Interviewer: The target is a DUF1330 domain-containing protein from Bradyrhizobium: MPKAYWIVHVTVHNEARYPEYLAAAMPVFEKYGANFIVRNGPYEVVEGATRQRNFVIEFKDRTTAMKCYTCADYQAAKAIRQKYSDGDFVIIDGPE

The starting binder is a nanobody: EVQLLESGGGEVQPGGSLRLSCAASGFTMSKYVMSWYRQAPGKQREWVSVILVDGGATYAESVKGRFTISRDNAKNTLYLQMSSLRAEDTAVYYCARFDDDFGYNGKQSWGQGTLVTVKP

Here is the predicted structure of the unmutated complex.
């Protein structure tokens, strides 16, 4: 099975409250073996546009990446995240 | 050196109450986001509660209305007041300091934990 990735772009509207999401989400990411290979690093927009914060999160396979997202614990964390941010999330397969 | 020392765990009957403490040294607690996590035997660690720098607090749904996080900045100590305890609350409870707002490894500084056992 090829690895899979969350490609995530987030704009945080409430910096003071956003850690509520981070605290809730962290054990879920640990449970599913999430590997943050790009974690909100400095960036330059060379064409088009992106959001404030940008991430690439690697998972063992597509099934695992989807389970992390769809599980009850992550969905609860997402409800917190959506109060304080807007984001674009895509789950995509890597190469074989 | 950052150190976190949890205490106050023990055995309790269903419906009972406990207050956990986390004494901090090596940093000023009021400047950091602080949290409680727990890990039951054979299960993954789960988030319990977080308290923000401004004092705002949020709870996991499974403990909402039963647990209260607070801190005493003068004593540099974090608290978790637990009430209406249930068997599923049995776990080692960990105090944690957020080292950054989204660390590369999800990095937090952790204590050694305190065991809470709710007997059936």
């Amino acid at each position: 099975m090829p690895k899979a990735y969350w490609i995530v772009h987030v704009t945080v509207h409430n910096e003071a409250r956003y850690p509520e999401y981070l605290a809730a989400a962290m054990p879920v990411f640990e449970k599913y073996g999430a590997n943050f290979i790009v974690r909100n690093g400095p960036y330059e927009v060379v064409e088009g546009a992106t959001r404030q914060r940008n991430f690439v999160i690697e998972f063992k396979d597509r099934t695992t990446a989807m389970k992390c997202y769809t599980c009850a614990d992550y969905q609860a964390a997402k409800a917190i995240r959506q109060k304080y941010s807007d984001g674009d999330f895509v789950i995509i397969d890597g190469p074989e | 050196e950052v150190q976190l020392l949890e205490s106050g765990g023990g055995e309790v009957q269903p419906g009972g109450s406990l207050r956990l403490s986390c004494a901090a040294s090596g940093f000023t607690m009021s400047k950091y986001v602080m949290s409680w996590y727990r890990q039951a035997p054979g299960k993954q660690r789960e988030w319990v509660s977080v308290i923000l720098v401004d004092g705002g607090a949020t709870y996991a749904e499974s403990v909402k209305g039963r647990f209260t996080i607070s801190r005493d900045n003068a004593k540099n100590t974090l608290y978790l007041q637990m009430s209406s305890l249930r068997a599923e609350d049995t776990a080692v409870y960990y105090c944690a300091r957020f080292d950054d707002d989204f660390g590369y490894n999800g990095k937090q500084s952790w204590g050694q934990g305190t065991l809470v056992t709710v007997k059936p």

Where do they meet?

Designer: Mainly along a helical stretch of the target. With each chain numbered sequentially, binder Val33, Tyr37, Trp47, Val50 and Phe98 cover a largely nonpolar patch from target Pro19 to Pro27. Around it, binder Asp54 pairs with target Arg17, and binder Arg45 with target Glu30. All structures and outcomes here are computed, with nothing measured in a lab. Each mutant is compared with the reference, the best design so far.

Interviewer: Is L52Y, in CDR2, neutral for binding?

Designer: No, it's predicted to be detrimental. Leucine rests against target Arg17 and Glu20, while tyrosine keeps only Arg17. Binder Thr58 also loses its hydrogen bond to target Glu20, and binder Val50 its contact with target Ala23, suggesting that tyrosine disturbs its neighbours.

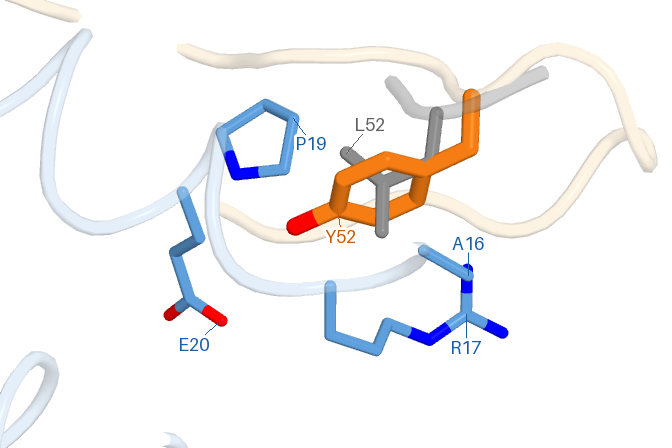
L52Y, with the old side chain gray, the new one orange, and target Ala16, Arg17, Pro19 and Glu20 blue. These views use one predicted model apiece and draw its polar contacts as dashes; only those that persist from model to model count as bonds in the text.

Interviewer: Is the T58I mutant a poorer binder than the reference?

Designer: Yes, far poorer in the prediction, with no reliable pose. This CDR2 threonine both touches and hydrogen-bonds to target Glu20. Isoleucine has no hydroxyl, so it probably leaves that carboxylate facing a greasy group.

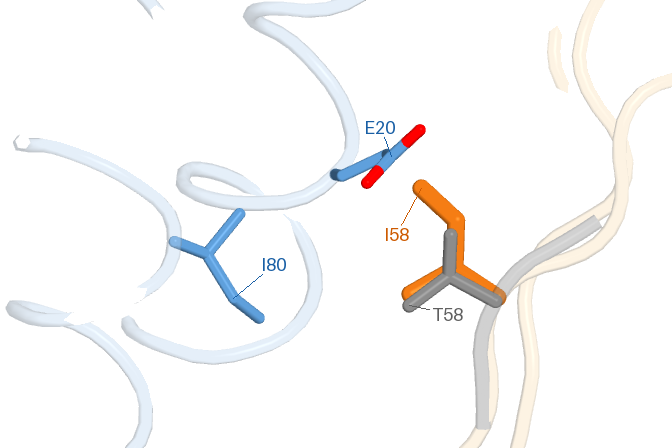
T58I, overlaid on the reference pose, with target Glu20 and Ile80.

Interviewer: How does L52F/D100S change affinity?

Designer: Predicted affinity stays about the same, so neither edit is kept. Phenylalanine preserves leucine's contacts with target Arg17 and Glu20, and CDR3 position 100 has no lasting contact with either side chain.

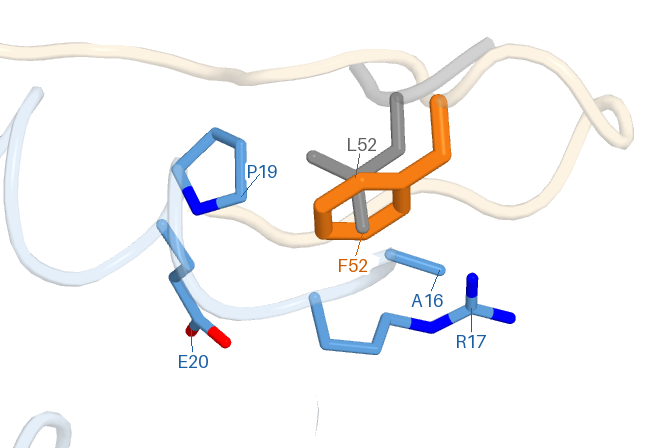
L52F beside target Ala16, Arg17, Pro19 and Glu20.

Interviewer: Is G56P/F102S a neutral change?

Designer: Yes, about neutral as modelled, and the reference stands. In CDR3, serine gives up phenylalanine's packing against target Leu22, Phe36, Arg39 and Phe55, plus a backbone hydrogen bond to Arg39. The binder shifts, however: its Asn105 now bonds to target Arg39, and its Pro56 meets target Arg17, which may compensate.

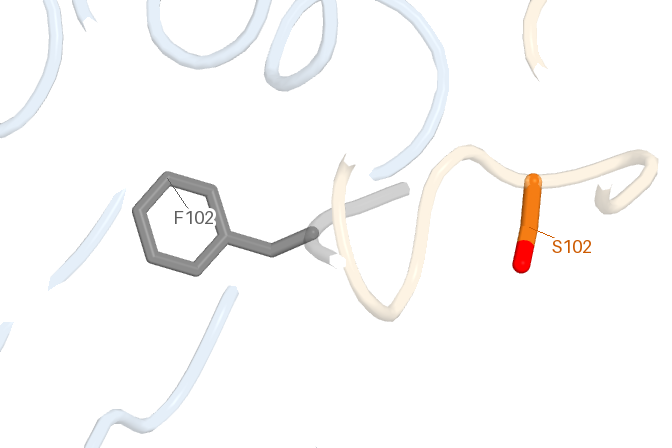
F102S, with the old binder overlaid on the new pose and no target residue near enough to draw.

Interviewer: Does V50N/G106Y bind less well than the reference?

Designer: Yes, it's expected to bind far less well, and its placement is uncertain. Binder Val50, in CDR2, lies against target Glu20 and Ala23, where a polar amide may be costly to bury. CDR3 Gly106 has no steady contact, but added bulk there could also be responsible.

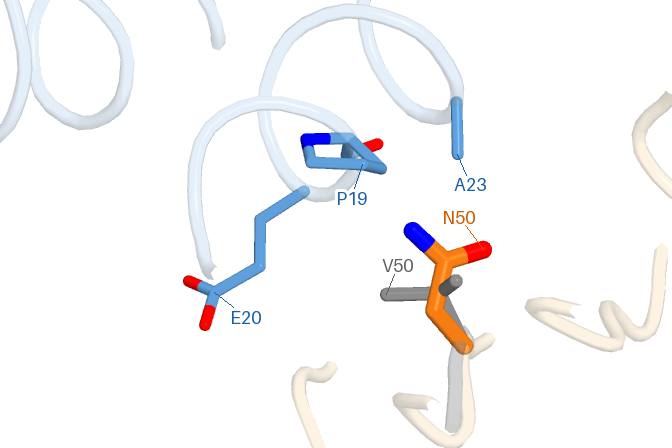
V50N, overlaid on the reference pose, with target Pro19, Glu20 and Ala23.

Interviewer: What does L52T/D101V do to affinity?

Designer: It sharply lowers predicted affinity, leaving no dependable pose. The shorter, more polar threonine may not replace leucine against target Arg17 and Glu20. Binder Asp101 has no regular target partner, though valine might reshape CDR3. The two effects can't be separated.

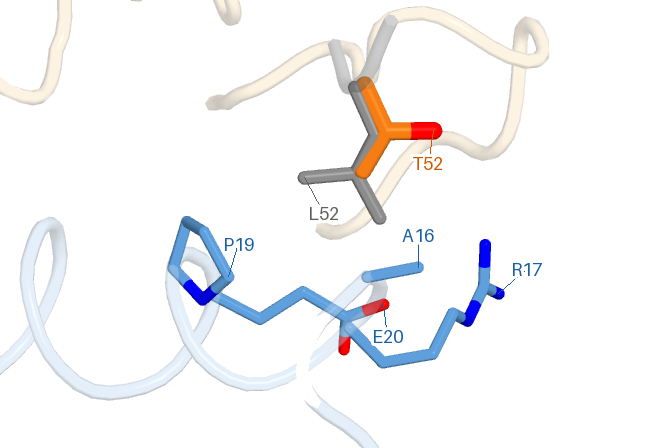
L52T, overlaid on the reference pose, with target Arg17, Pro19 and Glu20.

Interviewer: Is Y104F neutral as far as binding goes?

Designer: No, it's predicted to be beneficial, and this mutant becomes the reference. The CDR3 tyrosine only grazes target Phe36 and Arg39, whereas phenylalanine settles against target Tyr18 and Arg53. Losing the hydroxyl plausibly lets the ring tuck in there, although binder Phe102 lets go of target Leu22.

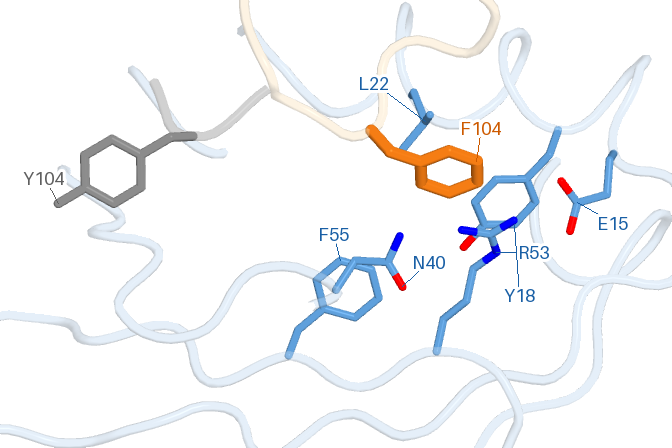
Y104F, with the old binder overlaid on the new pose, near target Tyr18, Leu22 and Arg53.

Interviewer: Is the L52W mutant a poorer binder than this reference?

Designer: Yes, much poorer by computation, with no trustworthy pose. Leucine here sits among target Arg17, Pro19 and Glu20. Since phenylalanine is tolerated in a double mutant and tyrosine does worse, tryptophan probably exceeds the available room.

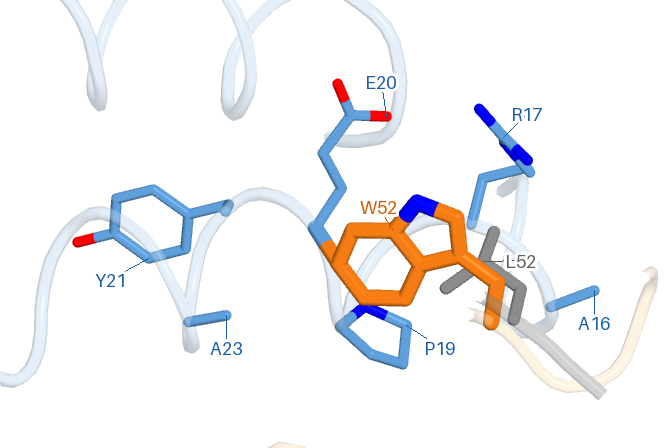
L52W among target Arg17, Pro19, Glu20 and Tyr21.

Interviewer: How does Q108I change affinity?

Designer: It raises predicted affinity and is carried forward. Both side chains touch target Met26 from CDR3, but isoleucine offers a wholly nonpolar surface, likely a better match for methionine. The framework joins in: binder Tyr37 and Trp110 gain contact with that methionine, and binder Trp47 with target Pro27.

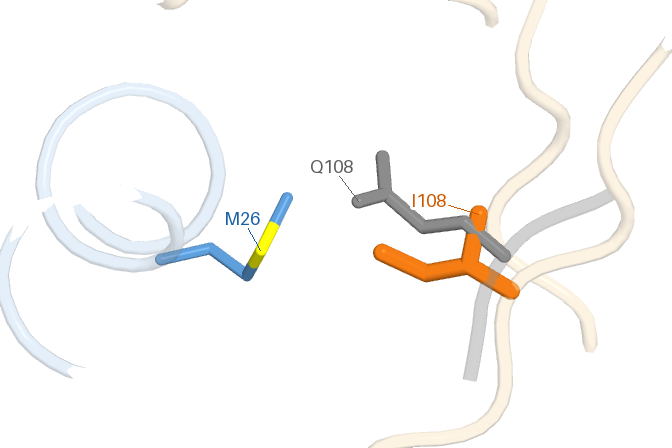
Q108I beside target Met26.

Interviewer: Is D54T a neutral edit?

Designer: No, it's modelled as severely detrimental, and no clear pose emerges. This CDR2 aspartate forms a salt bridge with target Arg17. Threonine is uncharged, so losing that attraction is the likely cause.

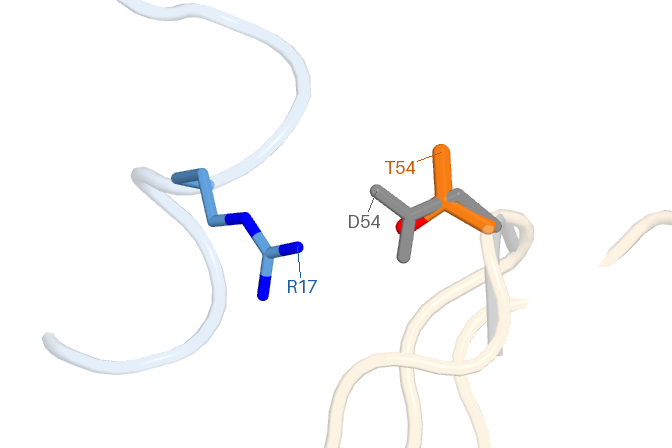
D54T, overlaid on the reference pose, with target Arg17.

Interviewer: Is L52V/F104Y a weaker binder than the reference?

Designer: No, it's predicted to be stronger, and both edits are kept. Valine only brushes the target around Arg17 and Glu20, where leucine packs. The restored tyrosine lies on the target's Asn40 and Gly41 loop, giving up phenylalanine's contacts with Tyr18, Leu22, Arg39 and Arg53. Binder Phe102 regains target Leu22, and binder Trp47 reaches target Ile80. The smaller valine may let the binder seat differently, but neither edit can be credited alone.

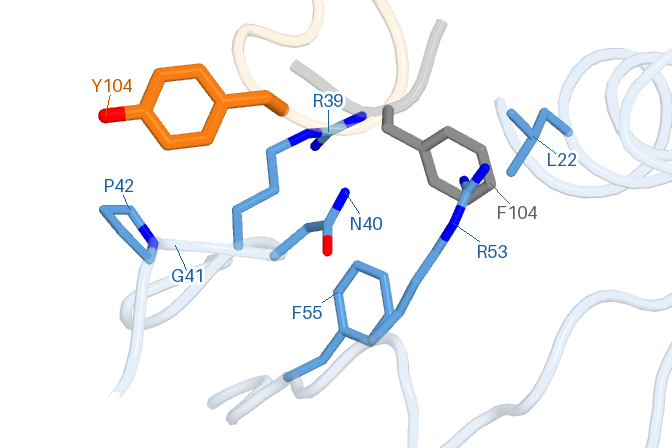
F104Y with target Leu22, Arg39, Asn40, Gly41 and Arg53.

Interviewer: What happens to affinity with F102V/G103W?

Designer: It's expected to stay about level, so the reference is unchanged. Valine keeps the contact with target Leu22. Tryptophan trades glycine's backbone hydrogen bond to target Arg39 for packing against target Tyr18, Tyr21, Leu22, Arg53 and Phe55. The gain and loss may cancel.

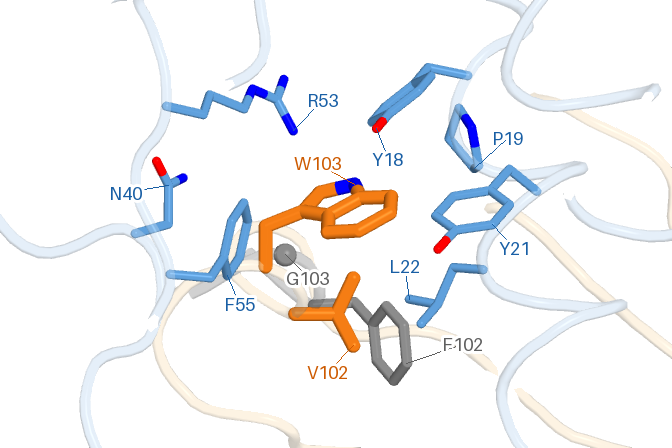
F102V/G103W with target Tyr18, Tyr21, Leu22, Arg53 and Phe55.

Interviewer: Is V52K/G106W neutral for binding?

Designer: No, it's highly detrimental in the prediction. Lysine meets target Pro19, and tryptophan reaches target Met26, Phe29 and Phe36, where glycine only skims Arg39. But the binder moves, and its Val33, Tyr37 and Trp47 lose target Pro19, Met26 and Ala24 respectively. Binder Lys64 also approaches the like-charged target Arg17. The new packing seems to cost more than it adds.

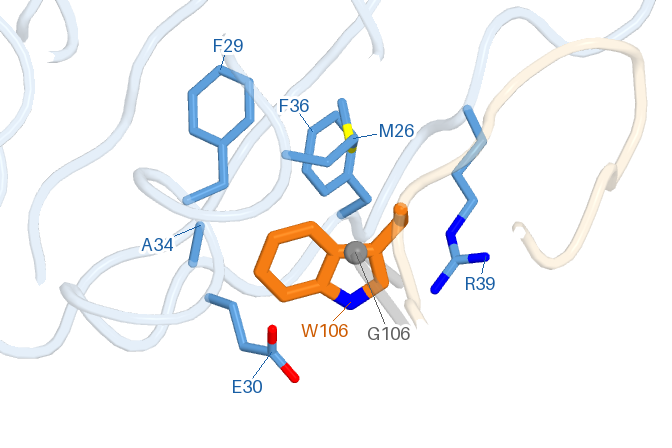
G106W, with the old binder overlaid on the new pose, near target Met26, Phe29 and Phe36.

Interviewer: Is V33Y/Y104D a poorer binder than the reference?

Designer: Yes, far poorer as computed. CDR1 position 33 still touches target Pro19, while aspartate loses tyrosine's packing against target Asn40 and Gly41. Crowding at 33 or the missing ring at 104 could matter, though the contacts don't fully explain so large a drop.

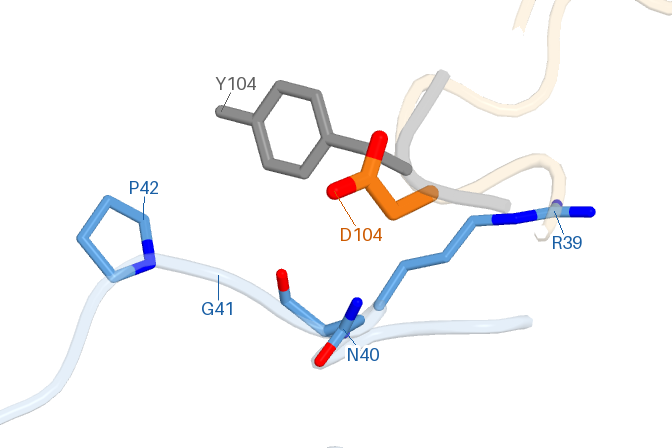
Y104D beside target Arg39, Asn40, Gly41 and Pro42.

Interviewer: How does V50M/F102Y affect affinity?

Designer: Modelled affinity falls steeply, with no convincing pose. Methionine may be too long for valine's place against target Glu20 and Ala23, while tyrosine adds a hydroxyl to a ring that touches target Leu22. Either could contribute.

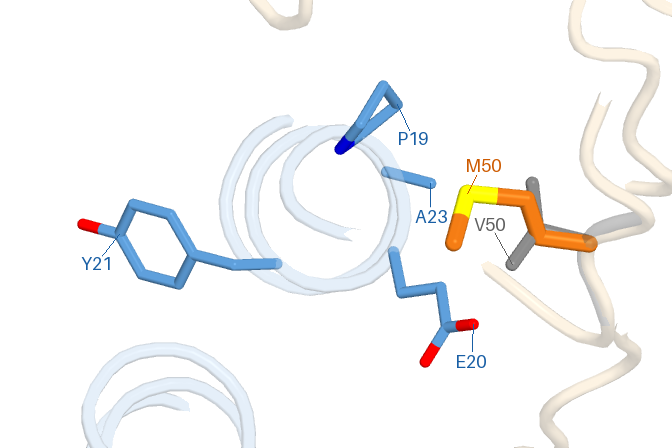
V50M, overlaid on the reference pose, with target Pro19, Glu20, Tyr21 and Ala23.

Interviewer: Is V50L a neutral change?

Designer: No, it's predicted to be very detrimental. Leucine keeps target Glu20 but touches Pro19 in place of Ala23. Farther away, binder Tyr37 and Trp110 lose target Met26, and binder Trp47 loses target Ile80. One extra carbon and different branching appear enough to lift the framework away.

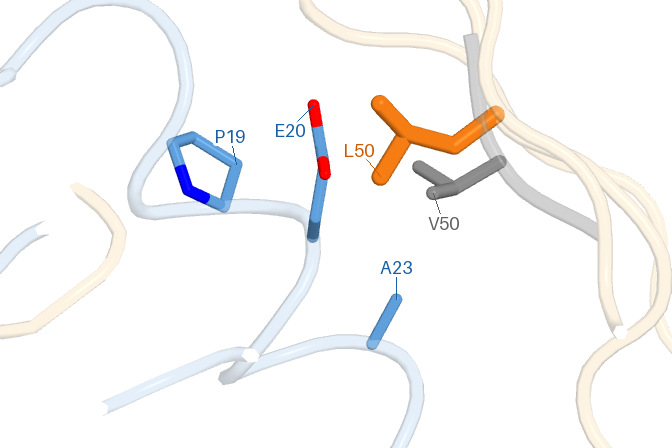
V50L with target Pro19, Glu20 and Ala23.

Interviewer: Does D54S/Y104F bind more weakly than the reference?

Designer: Yes, it's expected to bind far more weakly, with no settled pose. Here binder Asp54 only skirts target Ala16 and Arg17, and binder Tyr104 rests on target Asn40 and Gly41. Since Y104F helps in another background and D54T hurts, the lost charge is the likelier cause, but this mutant doesn't isolate it.

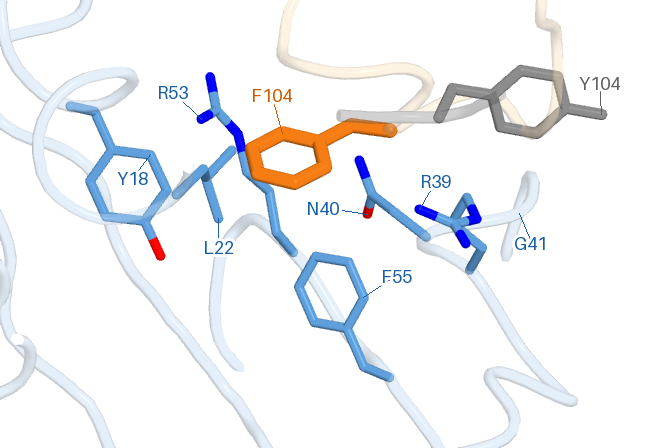
Y104F with target Tyr18, Arg39, Asn40, Gly41 and Arg53.

Interviewer: Which design ranks highest overall?

Designer: The one that differs from the start by L52V/Q108I, with position 104 back to tyrosine. It ranks far above the start and has a confidently predicted interface: EVQLLESGGGEVQPGGSLRLSCAASGFTMSKYVMSWYRQAPGKQREWVSVIVVDGGATYAESVKGRFTISRDNAKNTLYLQMSSLRAEDTAVYYCARFDDDFGYNGKISWGQGTLVTVKP

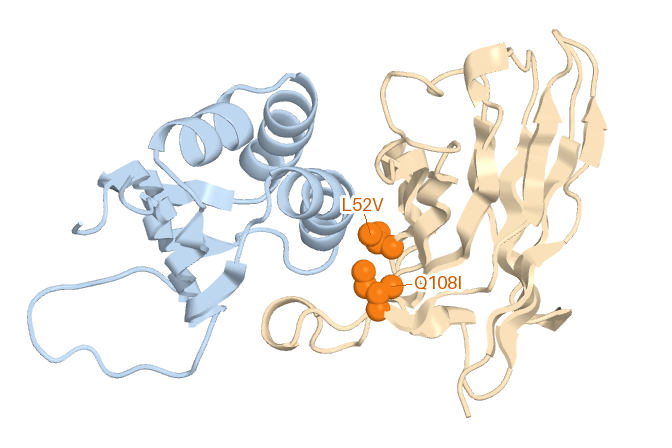
The whole complex, with the target pale blue, the binder pale orange, and the L52V/Q108I side chains as orange spheres.

Interviewer: So what does this target want from a binder?

Designer: The predictions favor a close nonpolar fit over target Ala23, Met26 and Pro27, supplied by binder Tyr37, Trp47, Phe98 and Trp110, with a compact valine at 50 and isoleucine at 108. Binder Val33 covers target Pro19. Around that core they favor polar partners: binder Thr58 for target Glu20, and Asp54 near target Arg17. Binder Arg45 still pairs with target Glu30, though no mutant tests it.

In CDR3, they favor a ring at 104, with the choice depending on its surroundings, while 102 accepts smaller residues when paired with other edits. Position 52 does best with a modest nonpolar side chain. The things to avoid are lengthening 50, putting tyrosine or tryptophan at 52, removing the charge at 54 or the hydroxyl at 58, and adding bulk that gains contacts by displacing the core.